Antibody Fv variants against a Desulfosporosinus DUF3846 protein

The target was a DUF3846 domain-containing protein from Desulfosporosinus: MRVLVREPINQPLQLKEIEGAFEDFQEIVGESIEIVPITDNIVCICNEKGESQELGRNFYDDRLGWIMGTCVFTAAKNSEFDSLTDQQIGYISEYIGFPVV

The starting Fv, whose residues are marked VH or VL and numbered sequentially along each chain, was: VH: EVQLVQSGAEVKKPGASVKVSCKASGYSFQLIIFHWVRQAPGQGLEWIGGISPFFRQIKYRQKFQGRVTMTADTSTSTVYMELSSLRSEDTAVYYCARTPLFPALVPDPEDKDVWGQGTLVTVSS VL: DVQVTQSPSSLSASVGDRVTITCRSSQSIDSRNYGNTLSWYLHKPGKAPQLLIYEASNRASGVPDRFSGSGSGTDFTLTISSLQPEDFATYYCMQQYSYPLTFGQGTKVEIK

Predicted starting complex, target first:
């Protein structure tokens, strides 16, 4: 499945392909994962303990506050993870304010 | 179409165990939580526990801790609840329920909160 | 544990009446990511519980407009604007803020 990965501190979005198993997300974001809704079809996966572990700041949202550490953006549909569409990739790039590489 | 189909009614003696099955159709186990809820005669709804298969997390209500075991078999899309050391007060209708992690991501309104038909467990000497 | 307390425990009403049921949590259940984590269920004998309201105020699809939910923090209300004969049931609130999930004691609504 096609996802966007963003490392903290002014990094671009990296387009990657993963299988979408729980372990894939753990390896990218850490052992304690949290999933937060961004839109009605986009979710962000991040480290649940990002603030307590003092991970670097990734991005800010007025509703969510600071997202800490490396995060992964995926689509979600019918209670399943899904590949990001080109439209969703464009939305996330604009939302974060950084380009996709 | 999401459905939860539970195993049939059971009659047990005190001290025995019961294992109720709940087969889920039409969904993967990724962004969902399965719950077990019971209603004893003349009583309200009581949450027993829940299982998140993707996150590999199981939570039980404290009063059932040590007597209840919940499992999921993703290959058969079936969740199970086993209750041991049965007592007469365990006589109830047992429901399984499936809730999405994110209700807004489930477009079909009938799929946002799905319940099984219930399983009557009767514990009598 | 978060407790939710329902009021009243039972009521009798006529078809067409406005019915109000309250639910109070022992602490705020306002989740940063999910809003107020309170649901309302309808339960009839011999049937599975049916979701009416999620996140305090959102009507589940297919639920008639006469059902509405309101409230935040610790105080929540289910309102039936014009009671219908099919609305005879027991109603439950449930919090999903933290484990263990807890139901209110239930409110039995009887038609006069």
């Amino acid at each position: 499945m096609r996802v966007l990965v963003r490392e903290p501190i002014n990094q671009p979005l990296q387009l990657k392909e993963i299988e979408g198993a729980f372990e894939d997300f753990q390896e990218i974001v850490g052992e304690s994962i949290e999933i937060v809704p961004i839109t009605d079809n986009i979710v962000c996966i991040c480290n649940e303990k990002g603030e307590s572990q003092e991970l670097g700041r990734n991005f800010y949202d007025d509703r969510l506050g600071w997202i800490m550490g490396t995060c992964v953006f995926t689509a979600a549909k019918n209670s399943e993870f899904d590949s990001l569409t080109d439209q969703q990739i464009g939305y996330i790039s604009e939302y974060i304010g950084f380009p996709v590489v | 179409e999401v459905q939860l189909v539970q195993s049939g009614a059971e009659v047990k003696k005190p001290g025995a165990s019961v294992k109720v099955s709940c087969k889920a159709s039409g969904y993967s186990f990724q962004l969902i939580i399965f719950h077990w809820v019971r209603q004893a005669p003349g009583q309200g709804l009581e949450w027993i526990g829940g299982i998140s298969p993707f996150f590999r997390q199981i939570k039980y209500r404290q009063k059932f801790q040590g007597r209840v075991t919940m499992t999921a078999d993703t290959s058969t899309s079936t969740v199970y609840m086993e209750l041991s050391s049965l007592r007469s007060e365990d006589t109830a209708v047992y429901y399984c329920a499936r809730t999405p992690l994110f209700p807004a991501l489930v477009p079909d309104p009938e799929d946002k909160d799905v319940w099984g038909q219930g399983t009557l467990v009767t514990v009598s000497s | 544990d978060v407790q939710v307390t329902q009021s009243p425990s039972s009521l009798s009403a006529s078809v067409g009446d406005r019915v109000t049921i309250t639910c109070r949590s022992s602490q705020s259940i306002d989740s940063r990511n999910y809003g107020n984590t309170l649901s309302w269920y309808l339960h009839k004998p011999g049937k599975a519980p049916q979701l009416l309201i999620y996140e305090a105020s959102n009507r589940a699809s297919g639920v008639p407009d006469r059902f509405s939910g309101s409230g935040s923090g610790t105080d929540f209300t289910l309102t039936i604007s014009s009671l219908q004969p099919e609305d005879f049931a027991t109603y439950y609130c449930m919090q999903q803020y933290s484990y263990p999930l807890t139901f209110g004691q239930g409110t039995k609504v009887e038609i006069k």

All structures and effects on binding were computed rather than measured, with each outcome judged from a predicted interface.

The first mutant combined VH Gln57Asn and VH Leu105Phe. The glutamine had no steady contact, while the leucine touched target Asp40 and shared a backbone hydrogen bond with Asn78. Predicted affinity rose above that of the starting design, and this mutant became the parent. In a shifted pose, the asparagine hydrogen-bonded to the target's Ile33 backbone and the phenylalanine met Pro37 and Val43. Either substitution could have helped, and the gains apparently outweighed lost CDR-L1 contacts.

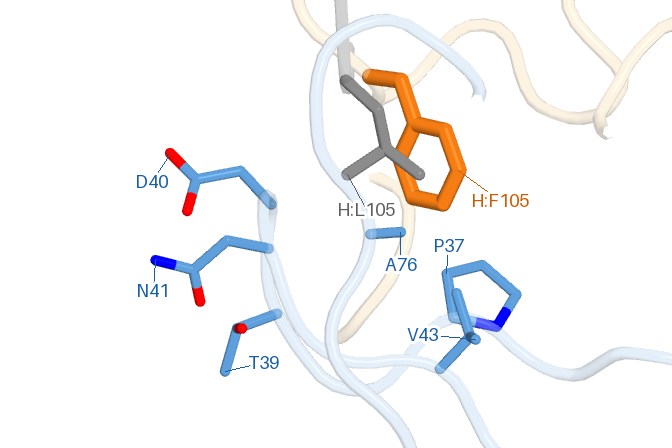
VH Leu105Phe is shown near target Pro37, Asp40 and Val43, with the old side chain gray, the new one orange and target residues blue. These views use one predicted model apiece and draw its polar contacts as dashes; the text counts only contacts that most of the models share.

The next mutant paired VH Phe54Tyr with VH Pro100Lys. The phenylalanine lay against target Ala21, Phe22, Phe25 and Phe81, and the proline grazed Ser79. With both in place, the binder was predicted to underperform the parent. The tyrosine hydrogen-bonded to the Phe22 backbone but lost Ala21 and Phe25, while the lysine still only grazed Ser79. A hydroxyl may have fitted poorly in this aromatic patch.

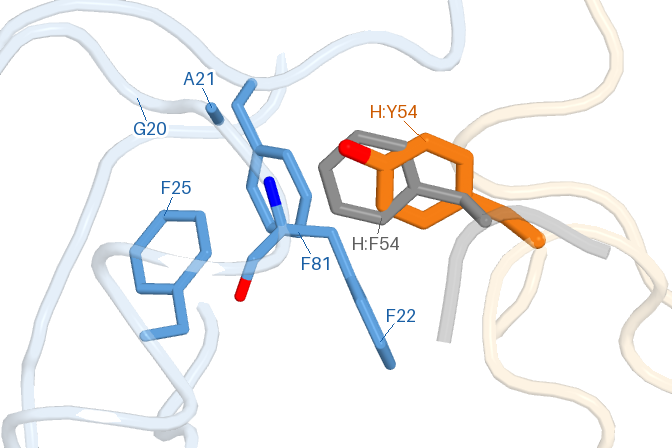
VH Phe54Tyr is shown with target Ala21, Phe22, Phe25 and Phe81.

VH Asp111Ser, VL Ser31His and VL Asn33Ala replaced residues that touched target Asn78, Asp62 (faintly) and Ile38, respectively. In the model, this mutant appeared to bind less tightly than the parent. The new serine and histidine found no steady partners, though the alanine's backbone hydrogen-bonded to target Arg63. The lost contacts, including a salt bridge from VH Lys59 to target Glu48, probably outweighed that gain.

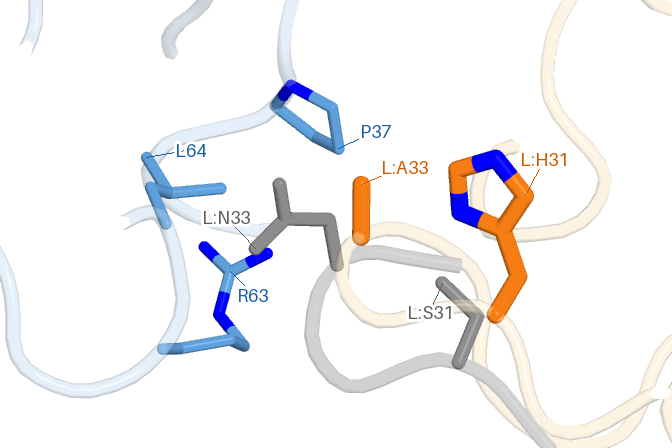
VL Asn33Ala and VL Ser31His appear near target Pro37, Arg63 and Leu64, with the parent laid onto the new pose.

VH Leu31Thr, VH Arg56Lys and VL Asn33Phe came together. The leucine contacted target Ala76 and Ser79 through Phe81, the arginine touched Phe22 and formed a salt bridge with Glu23, and the asparagine met Ile38. The substitutions made the binder far inferior to the parent in predicted binding. No reliable pose emerged, so contacts could not explain the result.

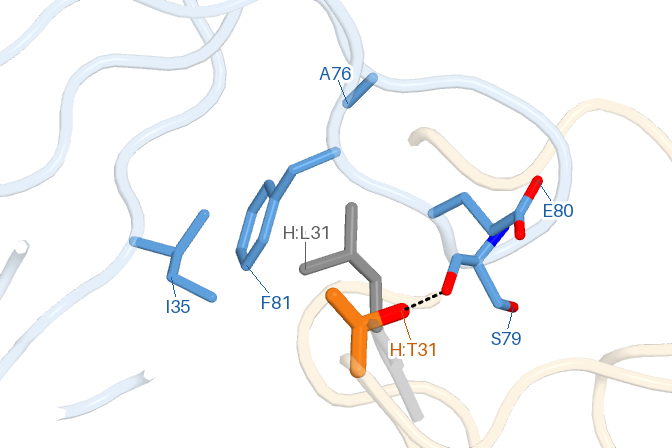
VH Leu31Thr is shown with target Ala76, Ser79, Glu80 and Phe81.

Another mutant carried VH Phe54Tyr, VH Arg56Phe and VL Tyr97His. The original VH residues engaged the target's aromatic patch and Glu23, while the VL tyrosine hydrogen-bonded with Asp62 and Arg63. The changes left a much weaker predicted binder, which could not be placed with confidence. Adding a hydroxyl to the patch while removing the neighboring positive charge may have contributed.

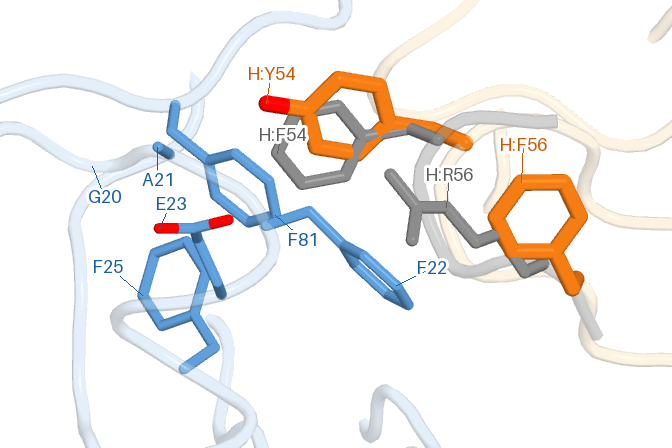
VH Phe54Tyr and VH Arg56Phe appear beside target Phe22, Glu23, Phe25 and Phe81.

VH Ser52Ile changed a single CDR-H2 residue that had no steady target contact. Computed affinity rose above the parent's, and the substitution was kept. The isoleucine only brushed target Ile35, while VH Phe105 traded target Pro37 for Asp40 and VH Pro107 gained Asn78. So light a touch explained little, though the bulkier nonpolar side chain may have steadied its loop.

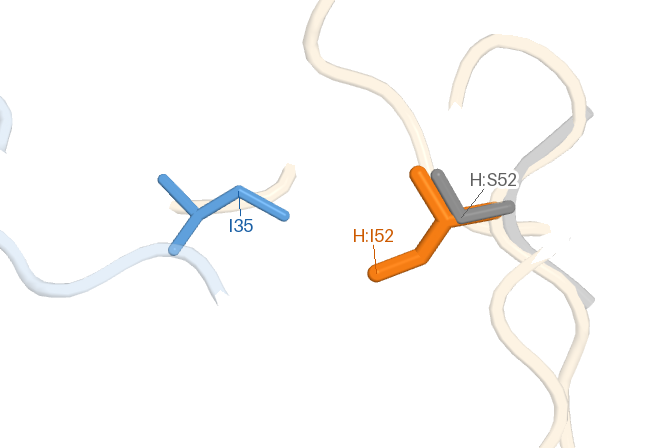
VH Ser52Ile is shown next to target Ile35.

VH Gln30Lys was then combined with VH Asn57Thr. The glutamine lay along target Ser79 through Phe81, and the asparagine hydrogen-bonded to the Ile33 backbone. With this pair, the modelled binder outperformed the parent and replaced it. The threonine kept the Ile33 bond. The lysine kept the main-chain bonds to Ser79 and Glu80 but lost the Glu80 packing and the hydrogen bond to Phe81. No new contact accounted for the improvement.

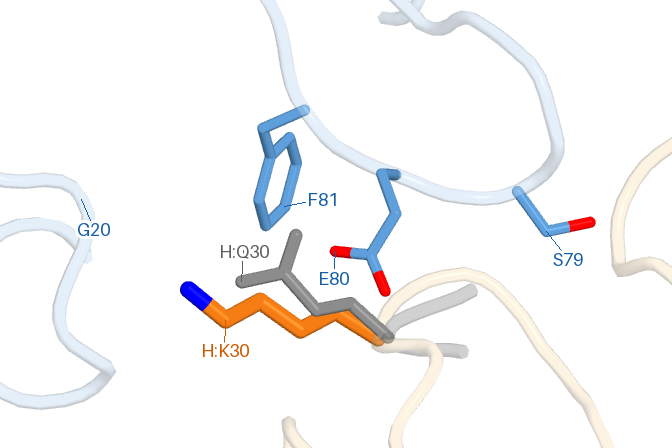
VH Gln30Lys is shown with target Ser79, Glu80 and Phe81.

VH Phe54Ser, VH Phe55Tyr and VL Tyr34Asn followed. VH Phe54 occupied the aromatic patch, VH Phe55 touched target Phe25, Ile33, Ile35, Ile45 and Phe81, and the VL tyrosine rested on target Pro37 and Thr39. The mutant was predicted to bind far less tightly than the parent. Its pose was uncertain, but removing two rings and making another more polar plausibly cost hydrophobic contact.

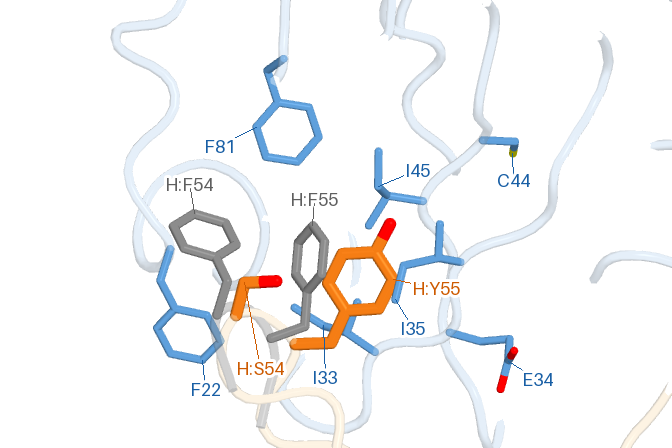
VH Phe55Tyr and VH Phe54Ser appear near target Phe22, Ile33, Ile35 and Phe81, with the mutant laid onto the parent's pose.

VH Phe54Leu and VH Pro107Asn altered the ring in the aromatic patch and a proline touching target Asn78. For predicted binding, this pair was far inferior to the parent. The model settled on no dependable pose. Leucine may have lacked the broad, flat face the patch needed, although the proline substitution could also have mattered.

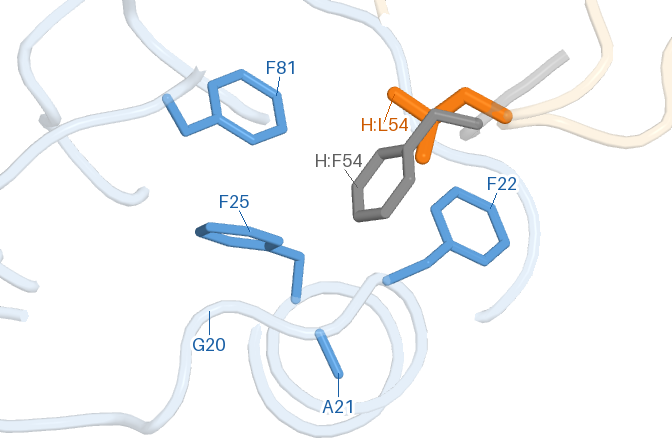
VH Phe54Leu is shown with target Phe22, Phe25 and Phe81.

VH Phe54Asp and VH Phe55Trp replaced both rings that lay against the target's clustered phenylalanines and isoleucines. They left the Fv a much weaker binder than the parent in the prediction. No trustworthy contacts could be assigned. Burying a carboxylate among nonpolar groups is costly, and tryptophan may have been too large for the adjoining site.

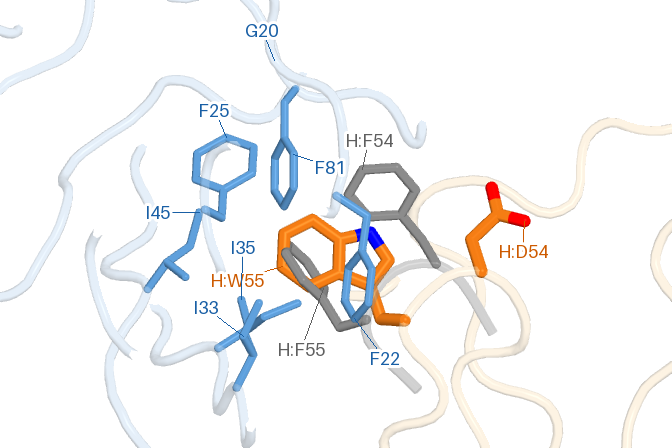
VH Phe55Trp and VH Phe54Asp appear with target Phe22, Phe25, Ile35, Ile45 and Phe81.

VH Phe54Tyr was next joined by VL Arg32His and VL Tyr97Phe. The phenylalanine sat in the aromatic patch, the arginine formed a salt bridge with target Asp62, and the tyrosine contacted Arg63. Expected affinity sank far below the parent's. VH Tyr54 bonded to the backbone of target Gly20 and Phe22 but again lost Ala21 and Phe25. The histidine exchanged the salt bridge for a hydrogen bond, and VL Phe97 touched Arg63 without the earlier backbone bond. These losses may have compounded one another.

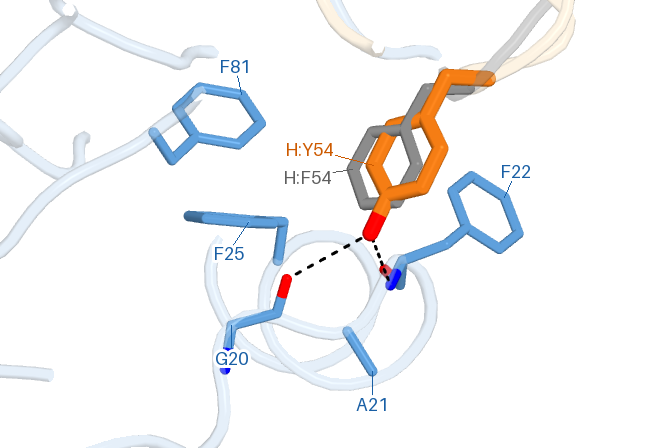
VH Phe54Tyr is shown with target Gly20, Ala21, Phe22 and Phe25.

VH Pro107Ala, made alone, removed the proline ring beside target Asn78. With it in place, the binder matched the parent in computed binding, and the substitution was not kept. The alanine scarcely reached Asn78, which suggested that the proline's contact contributed little.

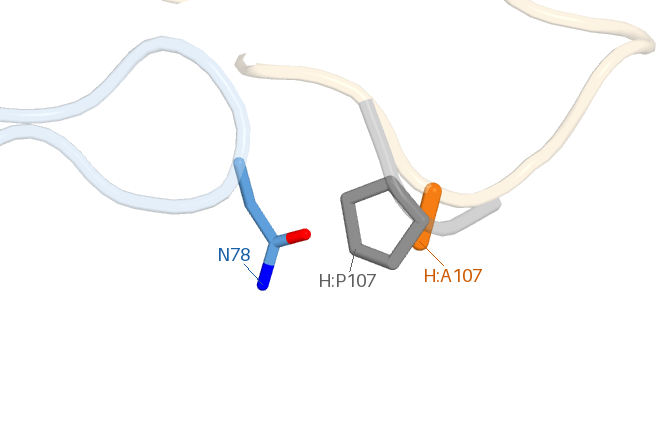
VH Pro107Ala is shown beside target Asn78.

VH Leu31Asn and VL Tyr97Asn replaced the leucine against target Ala76 and Ser79 through Phe81, and the tyrosine against Arg63. The modelled mutant appeared to bind much less tightly than the parent. VH Asn31 reached only Ser79, neighboring VH Phe29 and VH Lys30 lost contacts with the same stretch, and VL Asn97 lacked the backbone bond to Arg63. A polar residue in the leucine's place may have loosened CDR-H1, though its effect was not isolated.

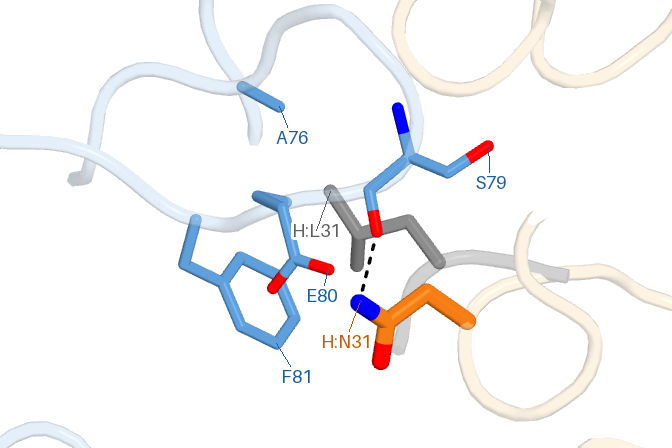
VH Leu31Asn is shown with target Ala76, Ser79, Glu80 and Phe81.

VH Lys30Gln, VH Pro107Glu and VL Thr37Tyr were made together. The lysine lay along target Ser79 through Phe81, the proline touched Asn78, and the threonine had no steady partner. The set made the binder far superior to the parent in predicted binding and was carried forward. The tyrosine lay against target Arg63 and hydrogen-bonded to it, the glutamine regained its bond to Phe81, and the glutamate's backbone bonded to Asn78. VH Arg56 also recovered its salt bridge to Glu23, although VH Thr57 and VH Leu31 lost contacts. Added polar contacts across both chains probably helped, but no single substitution could be credited.

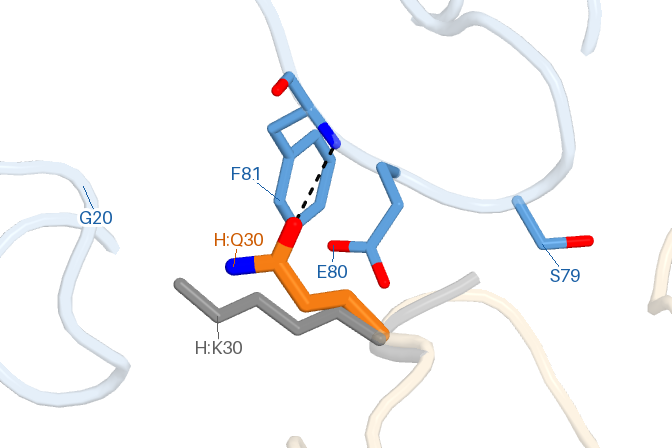
VH Lys30Gln is shown with target Ser79, Glu80 and Phe81.

VH Gln30Tyr, VH Arg56Gly and VH Lys59Arg changed the glutamine bonded to target Ser79 and Phe81 and the residues paired with Glu23 and Glu48. They left a far weaker predicted binder than the parent. The tyrosine touched Glu80 and Phe81 without hydrogen bonds, the glycine made no steady contact, and the new arginine preserved the Glu48 bridge. Losses at VH positions 30 and 56 therefore seemed the likelier causes.

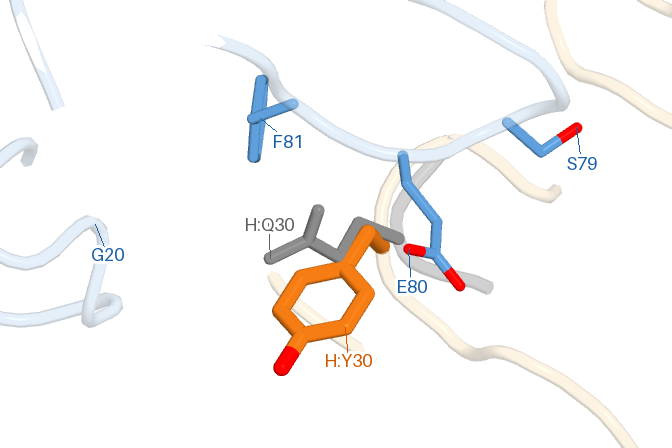
VH Gln30Tyr is shown with target Ser79, Glu80 and Phe81.

The best design overall differed from the start by VH Ser52Ile, Gln57Thr, Leu105Phe and Pro107Glu, and by VL Thr37Tyr. It had a confidently modelled interface and was predicted to bind far better than the start.

Its sequence was: VH: EVQLVQSGAEVKKPGASVKVSCKASGYSFQLIIFHWVRQAPGQGLEWIGGIIPFFRTIKYRQKFQGRVTMTADTSTSTVYMELSSLRSEDTAVYYCARTPLFPAFVEDPEDKDVWGQGTLVTVSS VL: DVQVTQSPSSLSASVGDRVTITCRSSQSIDSRNYGNYLSWYLHKPGKAPQLLIYEASNRASGVPDRFSGSGSGTDFTLTISSLQPEDFATYYCMQQYSYPLTFGQGTKVEIK

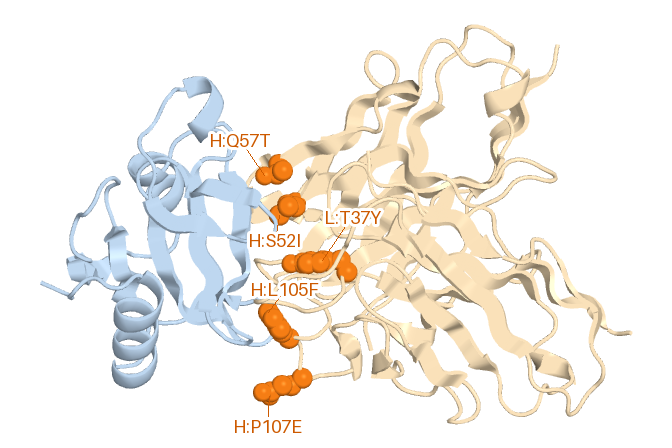
The final complex is shown with the target pale blue, the binder pale orange and side chains that differ from the start as orange spheres.

The predictions favored a hydrophobic center, with VH Phe54 against target Phe22, Phe25 and Phe81, and VH Phe55 extending to Ile33, Ile35 and Ile45. Beside it, VH Gln30 and the nonpolar VH Leu31 held target Ser79 through Phe81 by backbone hydrogen bonds and side-chain contact. VH Leu101, VH Phe102 and VH Phe105 lay along the target surface from Ile35 to Val43. Isoleucine at VH 52 was the only improvement isolated by a single substitution, while VH 107 did not need its proline.

Around that center, the predictions favored positive side chains at VH 56 and VH 59 facing target Glu23 and Glu48, and tyrosines at VL 37 and VL 97 against target Arg63. With the caveat that these changes all came in combinations, they argued against polar residues at VH 31, removing the arginine at VH 56, and replacing the phenylalanine at VH 54 or VH 55, even with tyrosine.